# Side-chain replacements in a minibinder against a Nocardia NIPSNAP family protein

The target is a NIPSNAP family protein from Nocardia, possibly represented here by a single domain. Its binding site combines an exposed β-strand with neighboring helices and loops that carry both aromatic and charged side chains.

Target sequence: MITCVVEYVIDPAKIDTFERFGRRWMELVERHGGTHHGYFLPAEGASDKAMALFSFAGLGAYEQYRALFGVDPDFIEADRIRDESGCVLRYERTFMRPLLPGSG

Starting minibinder, 74 residues: GETVKSRYDYETKTLELEYRDENATVRKEYPVAPNDDEGSAEAAREFVKLVLSRLGLSSDEEITRAIFAVASIR

Backbone model:
């Protein structure tokens, strides 16, 4: 199992749109072979930082999911939510090995 | 251990790729438009060449796959 870790810098004035983007993207990940662990939004401290974590069985499964970007109508619409609003200013992506509670 | 990261800035339209291990850090920025899958793939190919050259390798499947995985802009 491998976890995609995305750290976002968002426009705080557009948090509601970022939430809509996140909800949509969580559905897409779950539908296409991933497990989404959630979006983590500003609460205390910085008002412009968010994070998302989601996992696949391996990079092969991630690559199959990734192949739908720009092709699948639902991914295109999710891209449009983010792109047209400008709710995301920057992001950082990396892959990590998960160590989760109850994992064995 | 080894890490591979990407960073994207929507204002400057730049994709930064980073490879790091115990002995080296390689980092480079590429101009790539949002949702430009061909542009990000080209950046990934160029970055793989740079990393492999810095490491003295002719090829490495794991490094190549990891770089392509993080290079997506979406």
């Amino acid at each position: 199992m491998i976890t995609c870790v995305v750290e976002y810098v968002i426009d705080p004035a557009k948090i509601d749109t970022f939430e809509r983007f996140g909800r949509r993207w969580m559905e897409l990940v779950e539908r296409h072979g991933g497990t989404h662990h959630g979006y983590f939004l500003p609460a205390e401290g910085a008002s412009d930082k968010a994070m998302a974590l989601f996992s696949f069985a391996g990079l092969g499964a991630y690559e199959q999911y990734r192949a739908l970007f720009g092709v699948d109508p639902d991914f295109i619409e999710a891209d449009r939510i983010r792109d047209e609003s400008g709710c995301v200013l920057r992001y950082e992506r990396t892959f990590m090995r998960p160590l989760l509670p109850g994992s064995g | 251990g080894e890490t591979v990261k990407s960073r994207y800035d929507y204002e400057t339209k730049t994709l930064e790729l980073e490879y790091r291990d115990e002995n080296a850090t390689v980092r480079k920025e590429y101009p790539v438009a949002p949702n430009d899958d061909e542009g990000s793939a080209e950046a990934a190919r160029e970055f793989v060449k740079l990393v492999l050259s810095r490491l003295g390798l002719s090829s490495d499947e794991e490094i190549t796959r990891a770089i392509f995985a993080v290079a997506s802009i979406r």

All structures and binding outcomes described here are computational predictions, and none comes from an experiment.

In the starting model, the binder's first strand and the following loop, from Val4 to Tyr10, run alongside target residues Leu89 to Thr94. The binder's second helix and C-terminal tail lie against target Leu59, Tyr62, Arg66 and Phe95 and reach Phe69 and Asp79. Each round applies script-chosen replacements to the current lead, meaning the best design so far. Replacements always refer to binder residues and arrive in groups, so explanations involving any one of them are inferences.

## The paired strand and the C-terminal tail

Round 1 introduces Val4→Ile/Ser6→Pro, and the predicted effect on binding is strongly unfavorable. In the current lead, the backbones of binder Val4 and Ser6 hydrogen-bond to target Thr94 and Arg93, respectively, whereas the variant cannot be placed reliably on the target. Proline lacks an amide hydrogen and fits poorly within a paired strand, which makes it the likelier cause, although isoleucine may contribute.

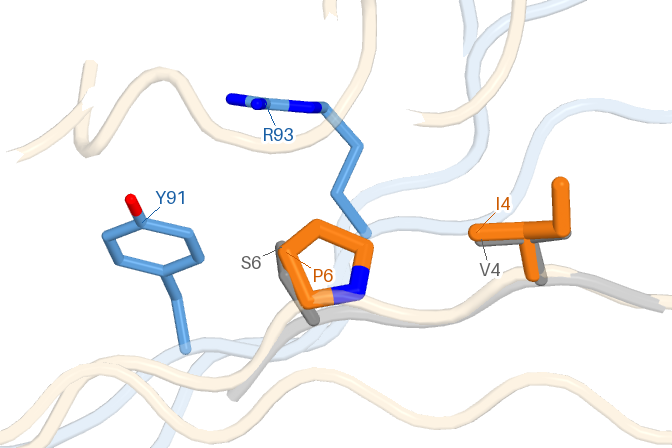
Ser6→Pro/Val4→Ile beside target Tyr91 and Arg93, with old side chains in gray, new ones in orange and target residues in blue. These views use one predicted model apiece and draw its polar contacts as dashes; the description keeps to bonds found in a majority of the models.

In round 2, Lys5→Asp/Ser72→Gln is predicted to bind worse than the current lead. Binder Lys5 forms a salt bridge with target Glu92; aspartate instead puts a negative charge beside that carboxylate, while hydrogen-bonding to target Thr94. In the tail, Gln72 adds packing against target Phe69 and Arg93 but lacks serine's hydrogen bond to Arg66. Charge repulsion, the larger tail residue or both may be responsible.

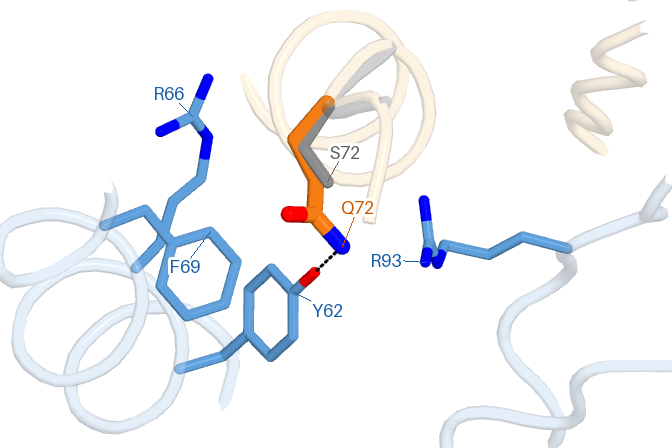
Ser72→Gln with target Tyr62, Arg66, Phe69 and Arg93.

For round 3, the model estimates that Ser6→Ala/Phe68→Arg leaves binding about the same. Binder Ala6 keeps the main-chain pairing with target Arg93, which needs no side-chain hydroxyl. Binder Phe68 has no persistent target contact, and Arg68 only grazes target Arg66. Elsewhere, the second helix gains some packing while binder Asp37 loses its salt bridge to target Arg66. The pair is not retained.

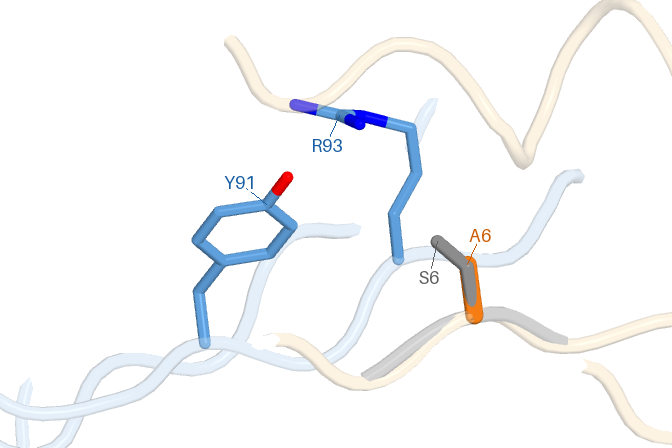
Ser6→Ala beside target Tyr91 and Arg93.

Round 4 models Tyr8→Val/Ser72→Trp/Arg74→Tyr, which appears to impair predicted binding. Binder Val8 preserves the contacts with target Tyr91, but the tail loosens. Trp72 rests against target Tyr62 and Arg66 without serine's hydrogen bonds, and Tyr74 makes no lasting contact where arginine pairs with target Asp79. These large rings probably cannot be seated together in the tail's original arrangement.

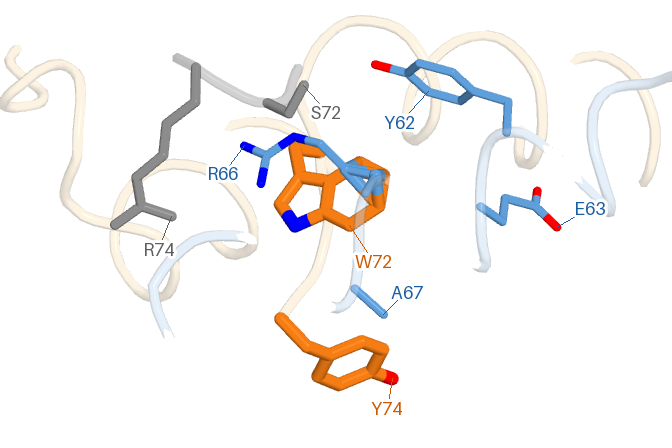
Arg74→Tyr/Ser72→Trp with target Tyr62, Glu63, Arg66 and Ala67, the old binder superimposed on the new pose.

With Asp9→Tyr/Val70→Gln in round 5, the complex is predicted to weaken. Binder Tyr9 lies against target Arg90, as aspartate does. Gln70 keeps valine's contact with target Phe95 and adds hydrogen bonding to Arg93. However, binder Val4 loses its bond to target Thr94, and binder Asp37 and Ser72 lose polar contacts with target Arg66, which may outweigh the local gain.

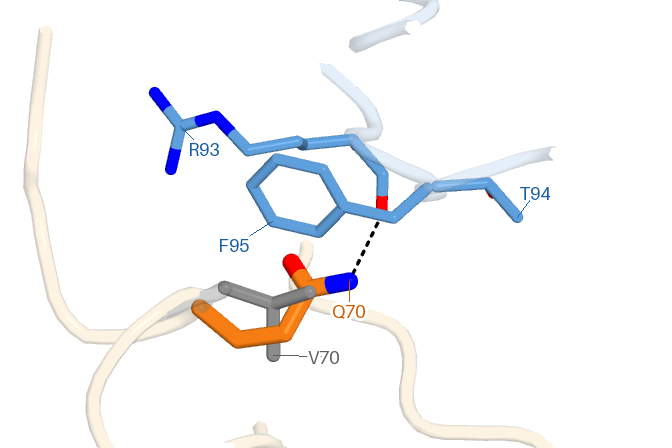
Val70→Gln with target Arg93, Thr94 and Phe95.

## The strand's aromatic residues and the charged helical surface

Round 6 introduces Val4→Gln/Tyr8→Trp/Tyr10→Phe, with a strongly unfavorable computed effect on binding. In the current lead, binder Tyr8 and Tyr10 both lie against target Tyr91, and Tyr10 also hydrogen-bonds to target Arg82. Phenylalanine lacks the hydroxyl for such a bond, and tryptophan needs more room than tyrosine. The variant yields no dependable bound arrangement, so these possibilities cannot be checked against new contacts.

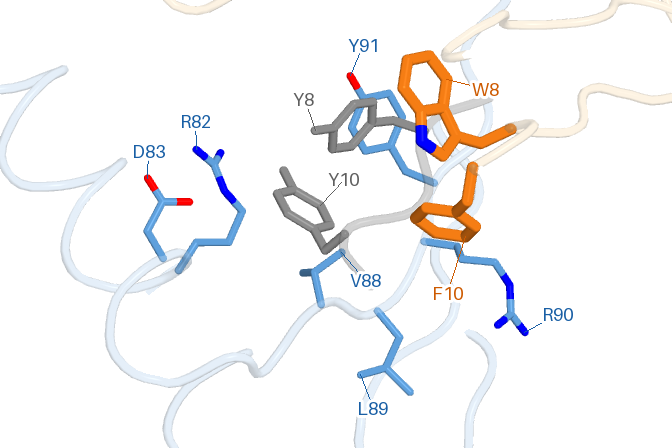
Tyr10→Phe/Tyr8→Trp, superimposed on the earlier design's pose, with target Arg82, Asp83 and Val88 to Tyr91.

In round 7, Lys5→Glu/Asn35→Lys/Arg74→Asn is roughly equivalent to the current lead in predicted binding and is not adopted. The binder's salt bridges from Lys5 to target Glu92 and from Arg74 to target Asp79 disappear. Lys35 trades asparagine's hydrogen bonds for a salt bridge with target Asp83, and the Asn74 backbone bonds to target Arg82 and Tyr91. Gains plausibly offset losses, suggesting that neither original salt bridge is indispensable.

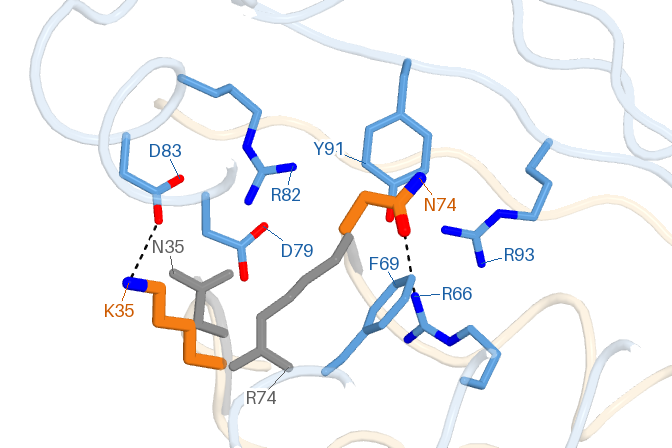
Arg74→Asn/Asn35→Lys among target residues including Asp79, Arg82, Asp83 and Tyr91.

For round 8, the model estimates that Tyr8→Phe/Ser40→Asp diminishes binding. Binder Phe8 retains tyrosine's contacts with target Tyr91, and Asp40 turns a marginal contact with target Arg66 into a salt bridge. Meanwhile, the backbone of binder Ser72 leaves target Tyr91 and Arg93 for Arg66. The added charge pair may come at the expense of the tail's attachment to the target strand, though the missing hydroxyl could also matter.

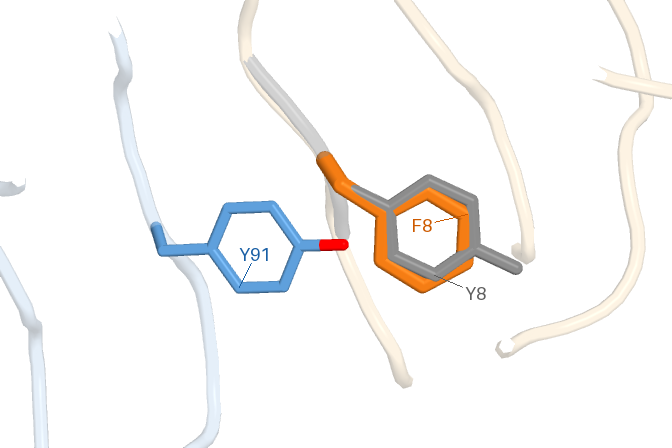
Tyr8→Phe beside target Tyr91.

Round 9 models Tyr8→Arg/Asp9→Trp, which appears to impair predicted binding severely. Binder Tyr8 and Asp9 ordinarily rest against target Tyr91 and Arg90, but no trustworthy placement emerges for the variant. A positive charge brought to an arginine-rich target strand, together with a bulky neighbor, could disfavor pairing.

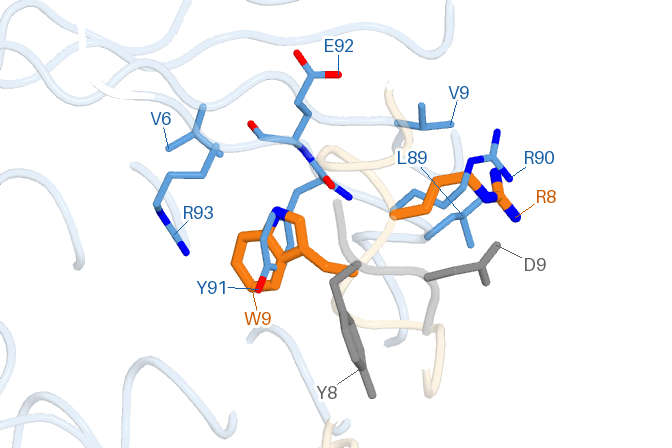
Asp9→Trp/Tyr8→Arg, superimposed on the earlier design's pose, with target residues including Leu89 to Arg93.

## The second helix, the tail and the adjoining strand

With Ser6→Ala/Ala66→Gln/Ile73→Val in round 10, the complex is predicted to strengthen, and this variant becomes the current lead. The local contacts explain little: binder Ala6 still pairs with target Arg93, Gln66 only brushes target Leu59 as alanine does, and Val73 keeps a backbone bond to target Tyr91 while losing isoleucine's packing. New backbone hydrogen bonds from binder Phe68 and Val70 to target Arg66 and Arg93, respectively, suggest a better seated helix end. All three replacements are carried forward.

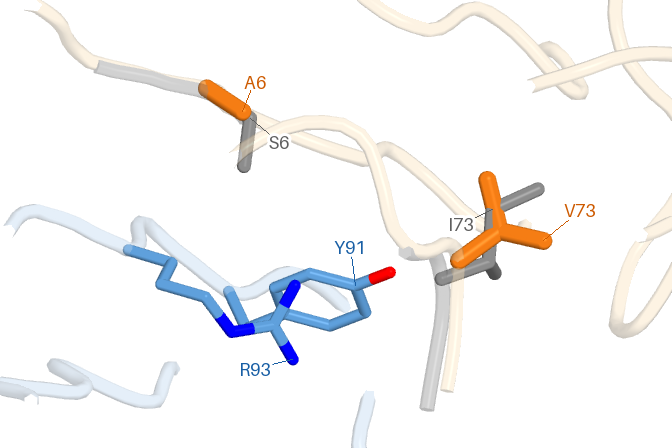
Ile73→Val/Ser6→Ala with target Tyr91 and Arg93.

In round 11, Tyr8→Phe/Asp9→Tyr is predicted to bind worse than the current lead. The replaced positions keep their contacts with target Tyr91 and Arg90, while binder Ala69 loses a backbone bond to target Tyr62. These small differences do not clearly explain the result. Each replacement also occurs in an earlier unfavorable variant, though never alone.

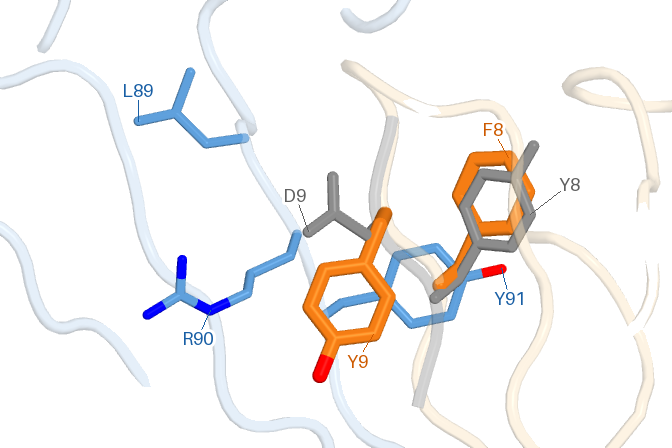
Tyr8→Phe/Asp9→Tyr with target Leu89, Arg90 and Tyr91.

For round 12, the model estimates that Phe68→Leu/Ala69→Arg/Arg74→Ala greatly diminishes binding. Binder position 68 loses its backbone bond to target Arg66, and Arg69 contacts target Leu59 and Phe95 where alanine sits against Tyr62 and Phe95. Ala74 still touches target Phe69 but cannot pair with Asp79. Binder Arg65 also releases target Leu59 and Glu63, consistent with a long side chain at position 69 disturbing the helix while the tail loses its polar anchor.

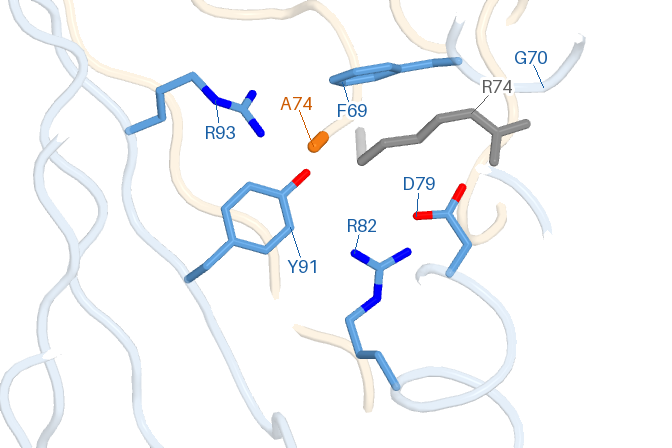
Arg74→Ala among target residues including Phe69, Asp79, Arg82 and Arg93.

With Lys5→Glu/Arg74→Val in round 13, the complex is predicted to weaken sharply. Binder Glu5 faces the like charge of target Glu92, and Val74 keeps contact with target Phe69 but loses the bonds to Asp79 and Arg93. Round 7 tolerates the same Glu5, so repulsion alone is an insufficient explanation. The difference may lie in the compensating polar contacts that binder Lys35 and Asn74 supply there.

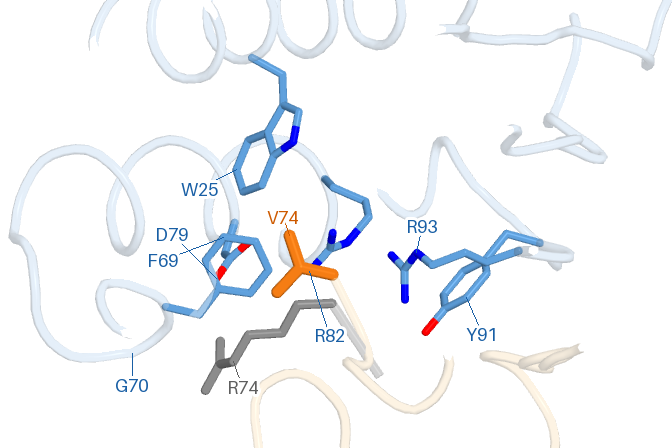
Arg74→Val among target residues including Trp25, Phe69, Asp79 and Arg93.

Round 14 introduces Val4→Glu/Ser72→Gln, and the predicted effect on binding is strongly unfavorable. In the current lead, the backbone of binder Val4 bonds to target Thr94 and that of binder Ser72 to target Tyr91 and Arg93. The variant's position on the target is too uncertain to interpret. Glutamate favors strand structure less than valine does, which may compound any cost of Gln72, also present in round 2.

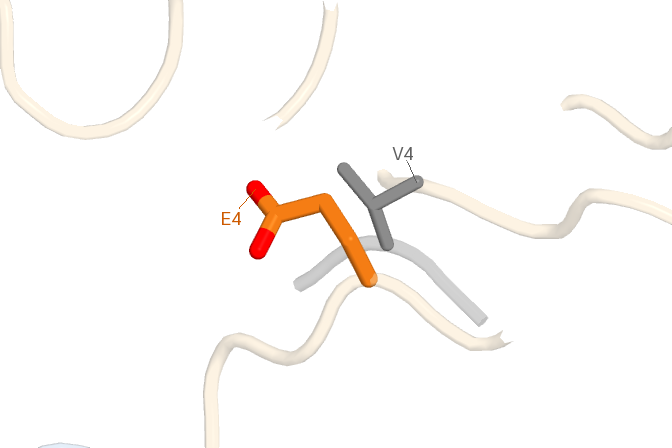
Val4→Glu, with no target residue near enough to be drawn.

In round 15, Ala6→Leu/Tyr8→His is predicted to bind far worse than the current lead. Strand pairing persists, and target Tyr91 gains packing from binder Leu6 and a hydrogen bond from binder His8. Yet binder Arg7 loses its salt bridge to target Glu92, and binder Phe68 and Ala69 lose backbone bonds to the target helix. Reshaping the surface around Tyr91 may keep the binder's strand and helix from fitting well at the same time.

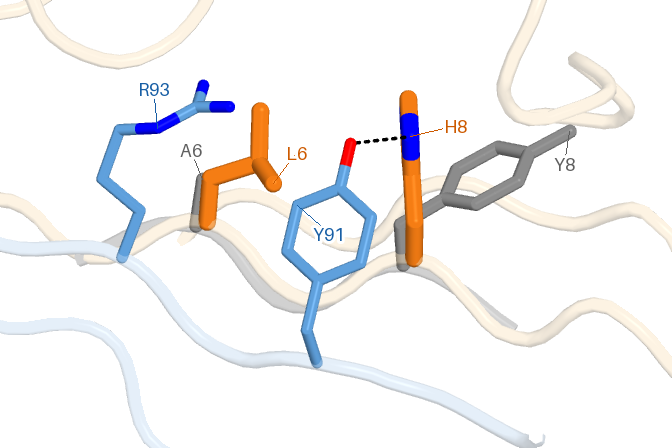
Tyr8→His/Ala6→Leu with target Tyr91 and Arg93.

## Around target Phe95 and Asp79

For round 16, the model estimates that Ala6→Ser/Val70→Ala/Val73→Met leaves binding essentially unchanged. Each position keeps its backbone bond to the target strand. Binder Ala70 gives up valine's packing against target Phe95, perhaps balanced by new contacts such as a hydrogen bond from binder Ser72 to target Tyr62. The current lead stays in place.

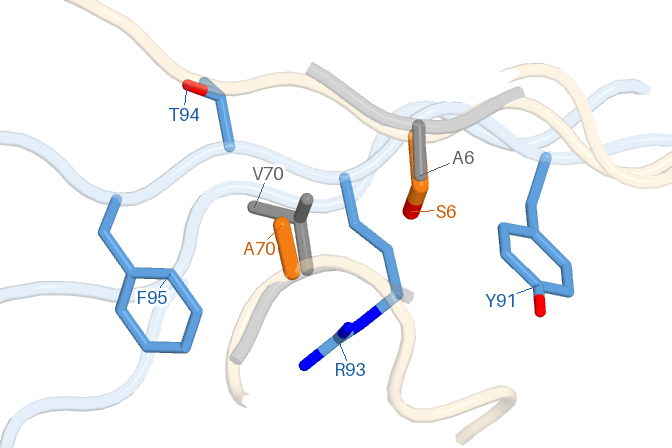
Ala6→Ser/Val70→Ala with target Tyr91, Arg93, Thr94 and Phe95.

Round 17 models Val70→Ile/Arg74→His, which appears to enhance predicted binding, and both replacements join the current lead. With one more carbon than valine, binder Ile70 extends its packing from target Phe95 to Arg93 and Thr94. His74 stays against target Phe69, exchanges the Asp79 salt bridge for a hydrogen bond and packing, and adds a backbone bond to Tyr91. Binder Val4 and Lys5 also gain packing along the target strand. A closer fit that preserves polar contact is a plausible explanation, although the two contributions cannot be separated.

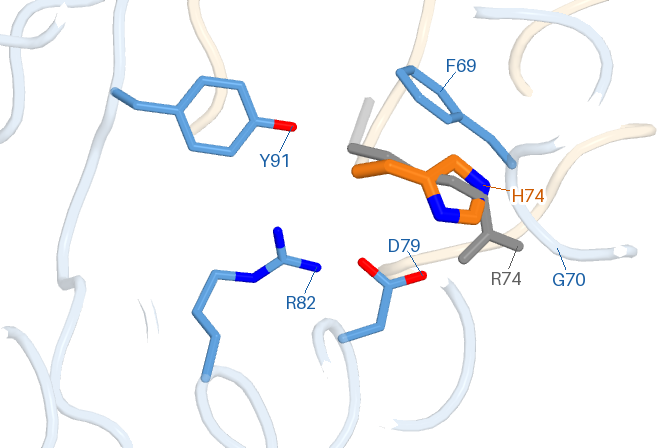
Arg74→His with target Phe69, Gly70, Asp79, Arg82 and Tyr91.

With Val4→Pro/Asn35→Gln in round 18, the complex is predicted to weaken greatly. Binder Pro4 only skims the target strand, lacking valine's backbone bond to Thr94 and its packing against Phe95. Gln35 fails to keep asparagine's hydrogen bonds to target Arg82 and Asp83. The binder shifts as a whole and loses contacts with target Leu59 and Arg66, possibly because separate attachment points loosen together.

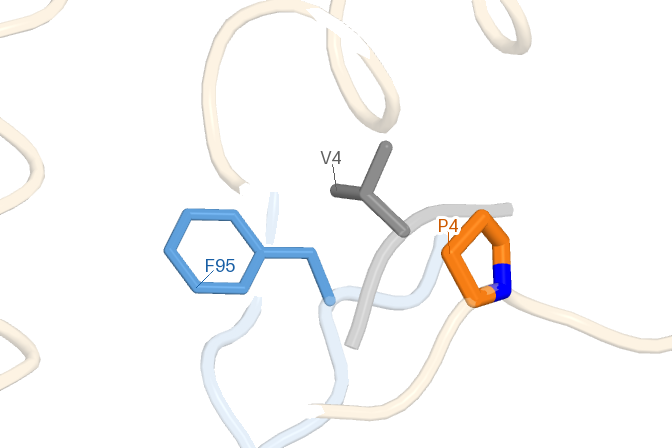
Val4→Pro beside target Phe95.

Round 19 introduces Ile70→Trp/His74→Tyr, with a strongly unfavorable computed effect on binding. Binder Trp70 still meets target Phe95 but loses the packing against Arg93 and Thr94, and binder Val4 detaches from target Thr94 and Phe95. Tyr74 reaches target Trp25 but gives up the hydrogen bond to Asp79. Tryptophan may displace the start of the binder strand, while tyrosine seems poorly shaped to engage the carboxylate.

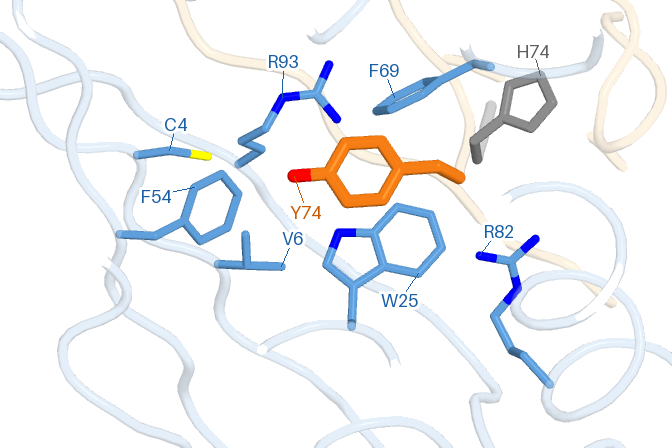
His74→Tyr among target residues including Trp25, Phe54, Phe69, Arg82 and Arg93.

## The whole interface

The best design overall comes from round 17 and carries Ser6→Ala/Ala66→Gln/Val70→Ile/Ile73→Val/Arg74→His. It is predicted to bind far better than the starting design, and its interface is modeled with confidence.

Final sequence: GETVKARYDYETKTLELEYRDENATVRKEYPVAPNDDEGSAEAAREFVKLVLSRLGLSSDEEITRQIFAIASVH

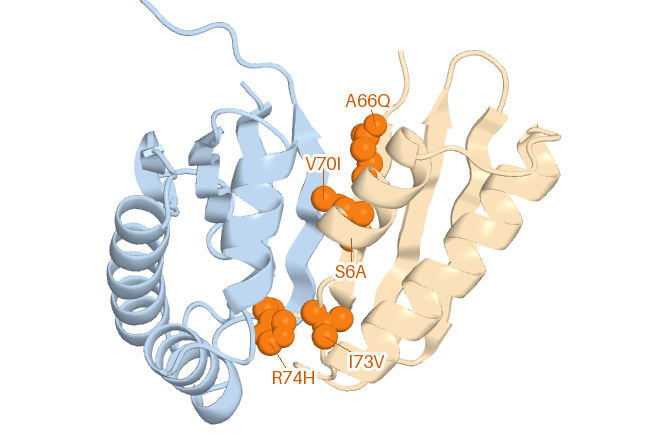
The final complex, with the target in pale blue, the binder in pale orange and side chains that differ from the start as orange spheres.

The predictions favor a binder that pairs its backbone with target Leu89 to Thr94 while seating a helix end and tail alongside. On the binder strand, they favor valine at position 4, a small alanine or serine at 6, tyrosine at 8 against target Tyr91, and aspartate at 9 beside target Arg90. Every variant altering position 4, 8 or 9 fares worse, although always in combination with other replacements. Binder Tyr10 and Asn35 provide hydrogen bonds around target Arg82, and binder Lys5 complements target Glu92, though its loss can apparently be offset.

In the binder's second helix and tail, the favored arrangement has Arg65 paired with target Glu63, small residues at 69 and 72, and a medium-sized branched hydrophobic residue, preferably isoleucine, at 70 against target Phe95. Position 74 appears best served by a polar side chain such as histidine, able to rest against target Phe69 and hydrogen-bond to Asp79.

The predictions disfavor proline in the paired strand, tryptophan at 70, enlarged side chains at 6, 69 or 72, and alanine, valine or tyrosine at 74. They also argue against judging a replacement by its new local contacts, since such gains often coincide with lost backbone hydrogen bonds elsewhere in the interface.